The target is adenylate kinase isoenzyme 1 from Parachela.

Target sequence: MAFSETEDLKPKNVDLQPLRNMRQPVIFVVGGPGTGKATQCKKLAEEFNFHHLSMGQAIKDRFKKAQTPQANVLQALSDNGGIISLDEVMEILELEMLRLLGREAKPFIVHGFPRYIFQAIQYERDIGFPRTVILLDADSRVMRERLKERGNKGSRRADDKAAPIEERLNQHDSTIQEVIDYYEPHNKLYVVNANNSVDQVYKDMAQLVELWA

Starting minibinder: MLTKEEKRQEEIEIQEKLLKVYYPKSKWIQEYLEELEEKGKDIEEFSDEELEELGDMLLYMFDIYGGSDDD

In silico complex, binder last:
Amino acid sequence: MAFSETEDLKPKNVDLQPLRNMRQPVIFVVGGPGTGKATQCKKLAEEFNFHHLSMGQAIKDRFKKAQTPQANVLQALSDNGGIISLDEVMEILELEMLRLLGREAKPFIVHGFPRYIFQAIQYERDIGFPRTVILLDADSRVMRERLKERGNKGSRRADDKAAPIEERLNQHDSTIQEVIDYYEPHNKLYVVNANNSVDQVYKDMAQLVELWA
Amino acid sequence: MLTKEEKRQEEIEIQEKLLKVYYPKSKWIQEYLEELEEKGKDIEEFSDEELEELGDMLLYMFDIYGGSDDD
Repeated sequence: MAFSETEDLKPKNVDLQPLRNMRQPVIFVVGGPGTGKATQCKKLAEEFNFHHLSMGQAIKDRFKKAQTPQANVLQALSDNGGIISLDEVMEILELEMLRLLGREAKPFIVHGFPRYIFQAIQYERDIGFPRTVILLDADSRVMRERLKERGNKGSRRADDKAAPIEERLNQHDSTIQEVIDYYEPHNKLYVVNANNSVDQVYKDMAQLVELWA
Repeated sequence: MLTKEEKRQEEIEIQEKLLKVYYPKSKWIQEYLEELEEKGKDIEEFSDEELEELGDMLLYMFDIYGGSDDD
């Protein structure tokens, strides 16, 4: 399978009809860093037998093949301020969804996508609407404290270090409202209070996911 | 085929291009480079460890801004 930066020709060479025609729901989970998106989605997927799709992990997996991953990142960027190109992100998502669907036809719970409104718009054009979008909503102070605690517990991974927590929070704050505004009028956007304990957040999300299981 | 020195120079050029993208956005990178500048270093004079650390910081900026900051 070949990757291409040409307009829509390469995505059009991939048959998206299985994704467009599938009857299984797709649920997006959005929220800021430190709201527990990955942990909660993994647990829900295990309990309700959904495909768990981490867009962040899928992107990292794409770049692990390079001897110089910075070169791959540089080539994948759009001209707009360090954001992965729309073509790249859509290809990663669509190929991963096709791979998972081909293994087993079951619902998807997706986190890390969409991150920008233009991604949400393109998903609608390529595939359709998610069944539901769940927003994990927390105060900045709560998110900051959770990110600091995770770093202080001796994580050795670069993405778990305490620097630059403010940059992560600011980027989330600057982008999330457009995504909310996109989904609220046309899809049921469900807000979950992620200031609550991990267990309570899980219970609240499970009640919503149960409607679609 | 590239020599070690040619690969290092290629890495520096790539990181400089990524710096142009993320340096204006990130106080973390700005402060890191300020500390190295106080030691009289520019990127051509970085140790292998300093280049690796800068590269990791730039990949983390990609995670933050590129759409993969996934908890």

The structures here are computed, so every effect on binding is a prediction rather than a measurement.

## Variant 1: F62L and S68E

Binder Phe62, in helix 3, nestles among the target's Ile59, Phe63, Val73, Leu77 and Ile84. Ser68, in the binder's tail loop, lies against target Gly56 and Ile59. What happens with F62L and S68E together?

Result: Predicted binding is greatly reduced, and no reliable complex emerges. Leucine may underfill the hydrophobic patch, or glutamate may bring too much bulk and charge beside it.

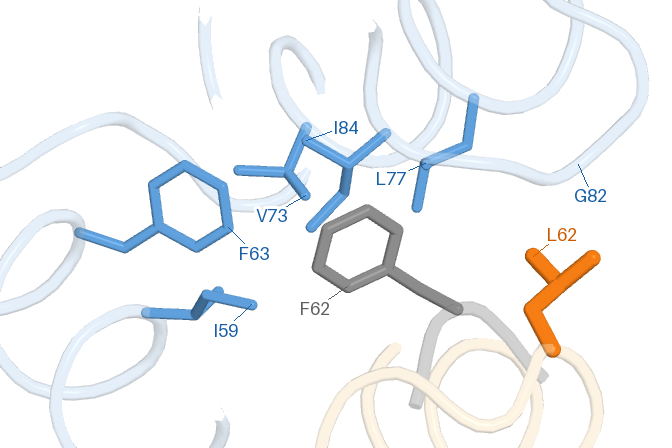
F62L is shown with the old side chain in gray, the new in orange, and target residues including Ile59, Phe63 and Leu77 in blue. Dashes in these pictures mark polar contacts in a single prediction; some don't hold up in repeat predictions, and the text doesn't count them.

## Variant 2: W28E and Y60I

Binder Trp28, in helix 2, rests on target Ala163 and Pro164. Binder Tyr60, in helix 3, touches target Pro164 and Asp159, hydrogen bonding to the latter's backbone. How do W28E and Y60I fare?

Result: The variant comes out behind in the prediction. Both new residues only graze Pro164, and binder Ser26 loses its hydrogen bond to target Glu167. Broad aromatic rings probably cover the proline better than these replacements can.

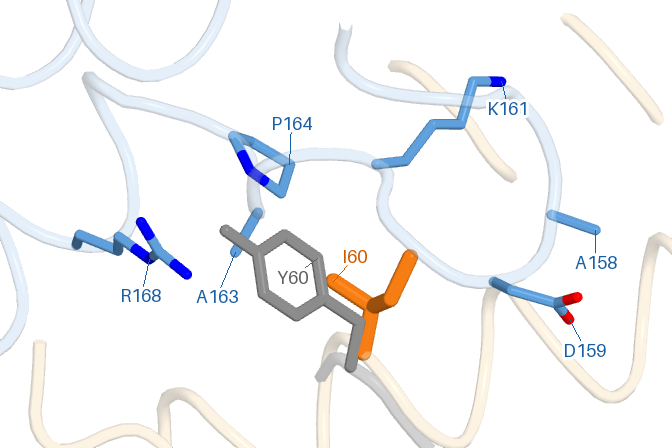
Y60I is shown with target residues including Asp159, Pro164 and Arg168.

## Variant 3: S26K

Ser26, in the loop between the binder's first two helices, hydrogen bonds to target Glu167. What does S26K do beside that negative charge?

Result: The swap is computed to be strongly unfavorable, leaving the binder's placement uncertain. Lysine could pair with glutamate in principle, but it may be too long for a spot that serine already reaches.

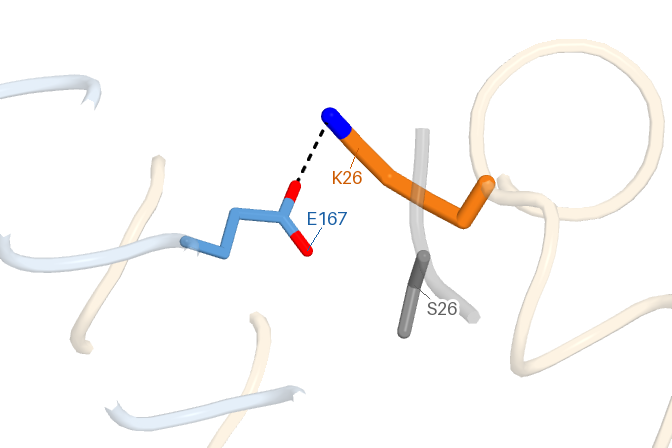
S26K is shown beside target Glu167.

## Variant 4: S26N and Y65N

Binder Tyr65, in helix 3, leans on target Gln171 and bonds through its backbone to target Tyr116. What if Y65N is combined with S26N, which changes the serine bonded to target Glu167?

Result: This pair comes out far behind in the prediction. Binder Asn26 keeps the Glu167 bond, but Asn65 finds no lasting contact. The binder shifts, moving its Ile14 from target Gln70 and Ala71 to Leu74 and Gln75. Losing the tyrosine is a plausible cause, though neither swap is tested alone.

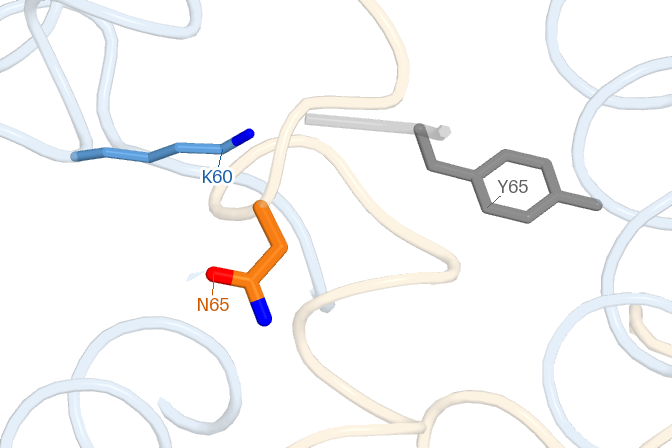
Y65N is shown near target Lys60, with the old binder laid onto the new pose.

## Variant 5: D56E and D70S

Binder Asp56, in helix 3, only brushes target Gln70, while Asp70 in the tail skims target Ser54, Gly56 and Gln57. What follows from D56E and D70S?

Result: Predicted binding is essentially unchanged, and the parent sequence stays. Both new residues touch the target only lightly, and binder Asp71 stops packing against target Lys37. The swapped side chains probably contribute little in this arrangement.

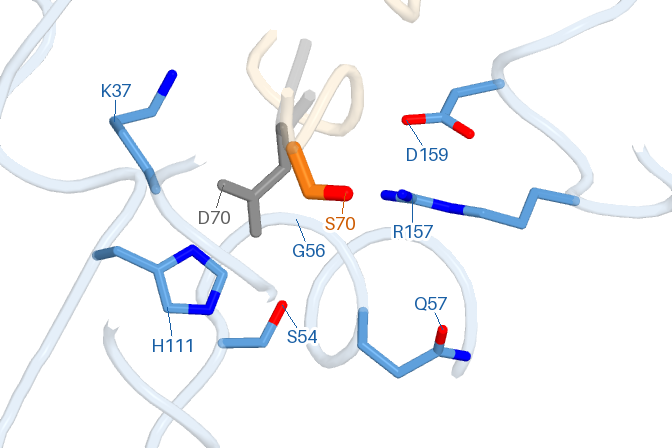
D70S is shown with target residues including Ser54, Gly56 and His111.

## Variant 6: F62E

Binder Phe62 sits among target Ile59, Phe63, Val73, Leu77 and Ile84. How does the single swap F62E compare with the parent sequence?

Result: Predicted binding is sharply reduced, with no dependable docking arrangement. The likely cost is twofold: the ring's packing disappears, and a charge that prefers water faces oily side chains.

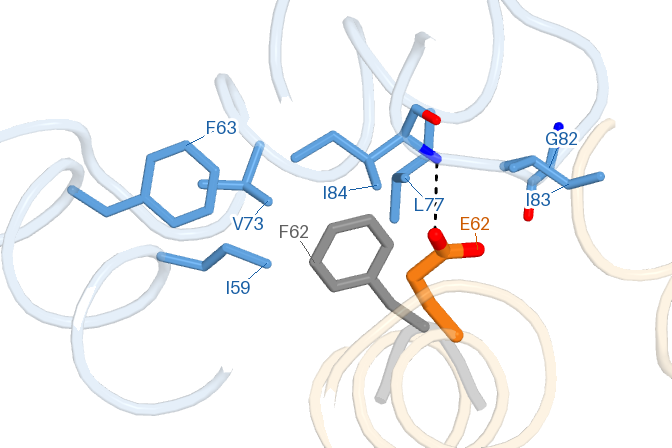
F62E is shown among target residues including Ile59, Phe63, Leu77 and Ile84.

## Variant 7: K25R and S68Q

Binder Lys25, ending helix 1, touches target Gly81, and binder Ser68 lies against target Gly56 and Ile59. Where do K25R and S68Q lead?

Result: Together they are computed to be highly unfavorable. Arg25 makes only glancing contact with target Ile83 and Glu167, while Gln68 packs against target Ile59 and Gly112. Helix 1 shifts as in variant 4. Crowding at position 68 would fit this result and variant 1, but each includes another swap.

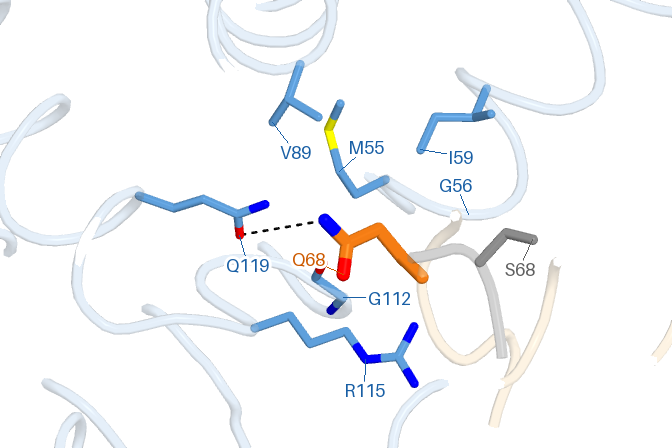
S68Q is shown with target residues including Gly56, Ile59 and Gly112.

## Variant 8: Y22N

Binder Tyr22, in helix 1, lies over target Gly82 and hydrogen bonds to its backbone. Asparagine also forms hydrogen bonds, so what does Y22N do?

Result: It comes out far behind in the prediction, and the binder cannot be placed with confidence. Asparagine probably lacks both the reach to make that bond and the flat surface to cover the glycine.

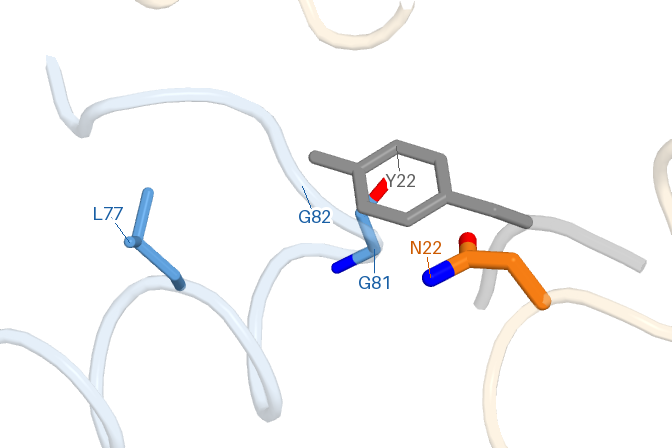
Y22N is shown with target Leu77, Gly81 and Gly82.

## Variant 9: S26D and D71N

The binder's terminal Asp71 bonds to the backbone of target Gly34, Gly36, Lys37 and Ala38, and forms a salt bridge with Lys37. Binder Ser26 bonds to target Glu167. What comes of S26D with D71N?

Result: Predicted binding is reduced by a wide margin, and no convincing complex forms. Asp26 may repel Glu167, while neutral Asn71 cannot make the salt bridge. Either could explain the loss.

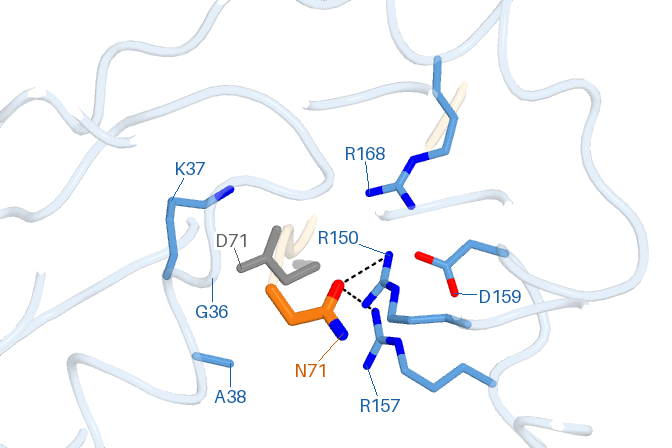
D71N is shown with target residues including Gly36, Lys37 and Ala38.

## Variant 10: M61A and G67A

In binder helix 3, Met61 rests against target Glu167, and Gly67 lightly touches target Ile59, Gly112 and Arg115. What do M61A and G67A bring?

Result: The variant comes out ahead in the prediction and becomes the parent sequence. Ala61 has no persistent contact, and Ala67 merely brushes target Ile84, Val89, Tyr116, Phe118 and Gln119. The binder shifts, setting its Ile14 on target Leu74 and Gln75 and its Gln15 on Leu74.

Variants 4 and 7 share much of that shift, so these contacts alone do not explain the gain. Alanine may steady the helix better than glycine, or trimming methionine may let it settle differently.

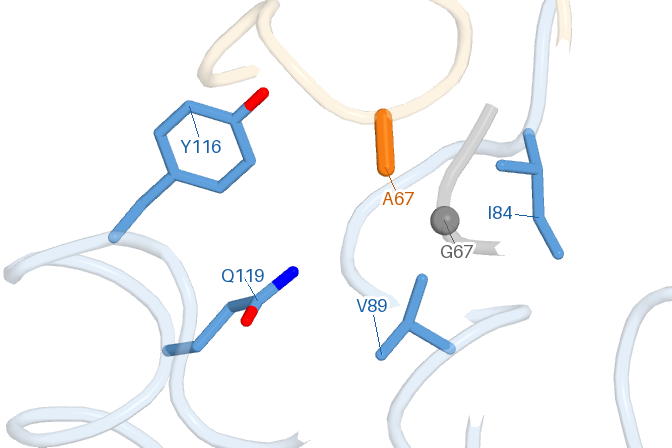
G67A is shown with target Ile84, Val89, Tyr116 and Gln119, with the old binder laid onto the new pose.

## Variant 11: E52A and D71V

In the new parent sequence, Glu52 of helix 3 bonds through its backbone to target Gln70, and binder Asp71 only grazes target Ile83. What is the effect of E52A and D71V?

Result: The pair is computed to be very unfavorable, giving no trustworthy bound structure. The old contacts do not readily explain this. Both swaps remove a negative charge, which may matter against a site rich in lysine and arginine.

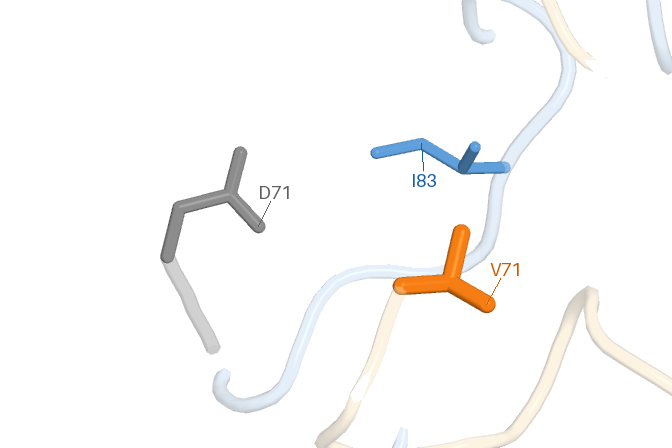
D71V is shown near target Ile83, with the variant laid onto the earlier design's pose.

## Variant 12: Q15M and E52R

Binder Gln15, in helix 1, touches target Leu74, and binder Glu52 has its backbone bond to target Gln70. How does the design respond to Q15M and E52R?

Result: Predicted binding is much reduced, and the binder's position is unresolved. Methionine should suit a leucine neighbor, so the charge reversal is the likelier cause. That agrees with variant 11, though neither isolates position 52.

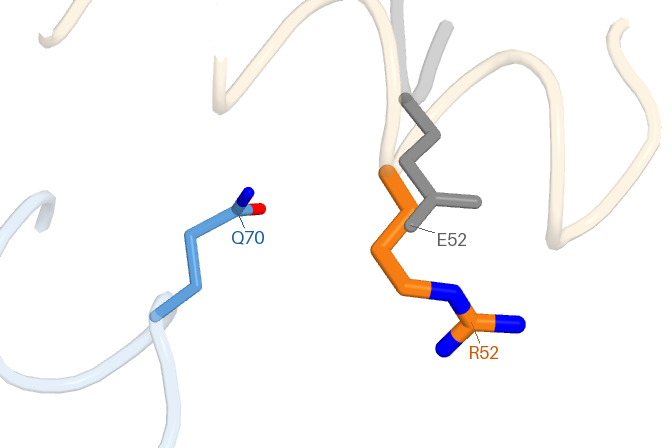
E52R is shown beside target Gln70.

## Variant 13: E53D and Y65L

In binder helix 3, Glu53 forms a salt bridge with target Lys161, while Tyr65 now bonds to target Glu167 and touches Gln171. What happens with E53D and Y65L?

Result: In the prediction, this variant comes out far behind. The binder shifts and Asp53 holds no steady contact. Leu65 meets target Met1 and Ala2, with a backbone bond to target Tyr116. Aspartate may be too short for the salt bridge, and leucine lacks tyrosine's ring and hydroxyl.

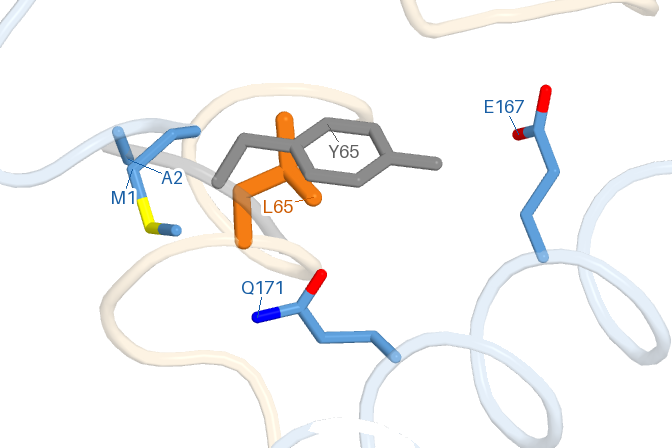
Y65L is shown with target Met1, Ala2, Glu167 and Gln171.

## Variant 14: G66Y

Binder Gly66, in helix 3, shares a backbone-to-backbone hydrogen bond with target Ile84. What happens when G66Y puts a large ring here?

Result: Predicted binding is improved, and the swap joins the parent sequence. Tyr66 packs against target Ile83 and Ile84, and covering these hydrophobic side chains probably helps. Elsewhere, binder Asp63 trades a backbone bond to target Arg115 for a salt bridge with target Lys60, and binder Tyr65 regains its backbone bond to target Tyr116.

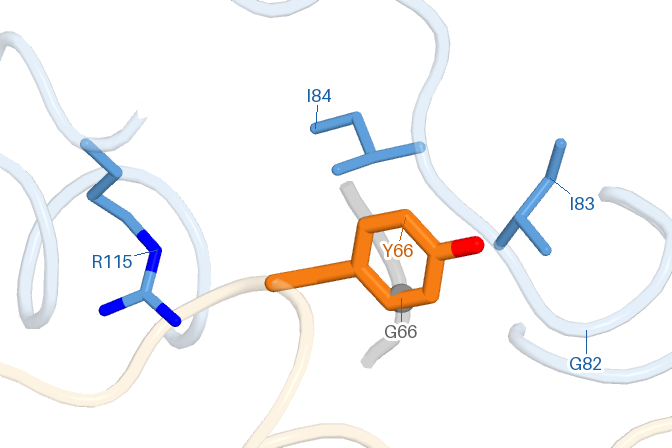
G66Y is shown with target Gly82, Ile83, Ile84 and Arg115.

## Variant 15: Y60W

Binder Tyr60 now rests on target Lys161 and Pro164 and hydrogen bonds to target Arg168. What does the larger ring of Y60W change?

Result: Predicted binding is about the same, so the parent sequence keeps tyrosine. Trp60 contacts target Gly154, Pro164, Glu167 and Arg168, but the hydrogen bond goes, as do bonds from binder Glu53 to the backbone of target Arg157 and Ala158. The new packing may offset those losses.

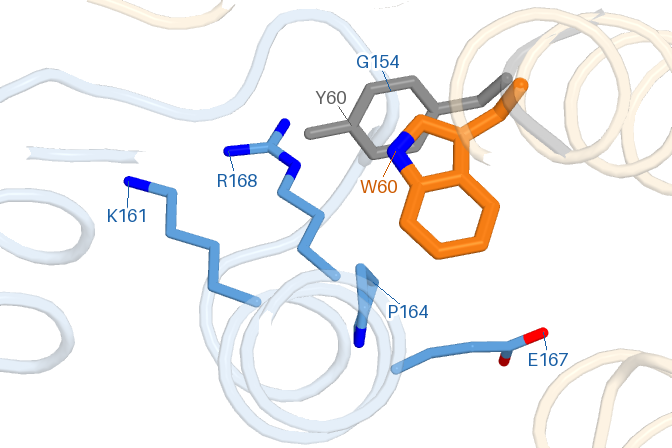
Y60W is shown with target residues including Pro164, Glu167 and Arg168.

## What this target wants

The best design carries M61A, G67A and G66Y, and comes out far ahead of the start in the prediction, with a confidently modeled interface.

Final sequence: MLTKEEKRQEEIEIQEKLLKVYYPKSKWIQEYLEELEEKGKDIEEFSDEELEELGDMLLYAFDIYYASDDD

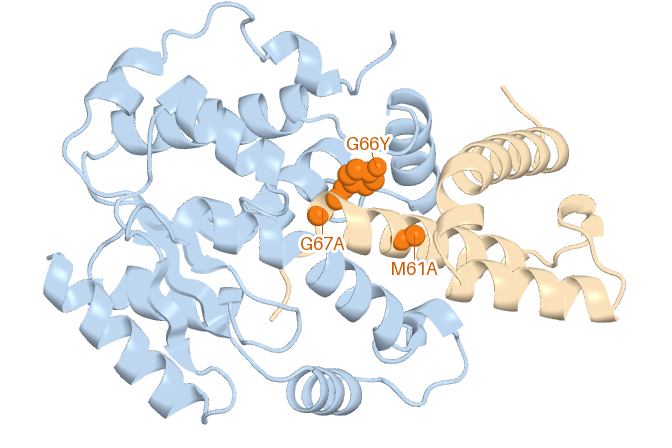
The whole final complex is shown with the target in pale blue, the binder in pale orange and the side chains that differ from the start as orange spheres.

The predictions favor aromatic binder residues on the target's hydrophobic surfaces and exposed backbone: Phe62 against Ile59, Phe63, Leu77 and Ile84, Tyr66 against Ile83 and Ile84, and Tyr22 over Gly82. Single swaps support each of these, and also favor small, polar Ser26 over lysine beside target Glu167.

Paired swaps suggest, less firmly, keeping the binder's Trp28 and Tyr60 near target Pro164 and its Tyr65 near target Gln171. Tryptophan serves about equally at binder position 60, and alanines at 61 and 67 are favored as a pair.

The modeled interface also sets acidic binder residues against basic target ones, including Glu35 with Arg157, Asp63 with Lys60 and Asp70 with Arg168, while binder Asp71 bonds along the target's Gly34 to Thr39 stretch. The predictions argue against a charge at binder position 62 or shrinking Tyr22 to asparagine. More tentatively, they argue against enlarging Ser68, shortening Glu53, putting an acid at 26, or removing the acids at 52 and 71.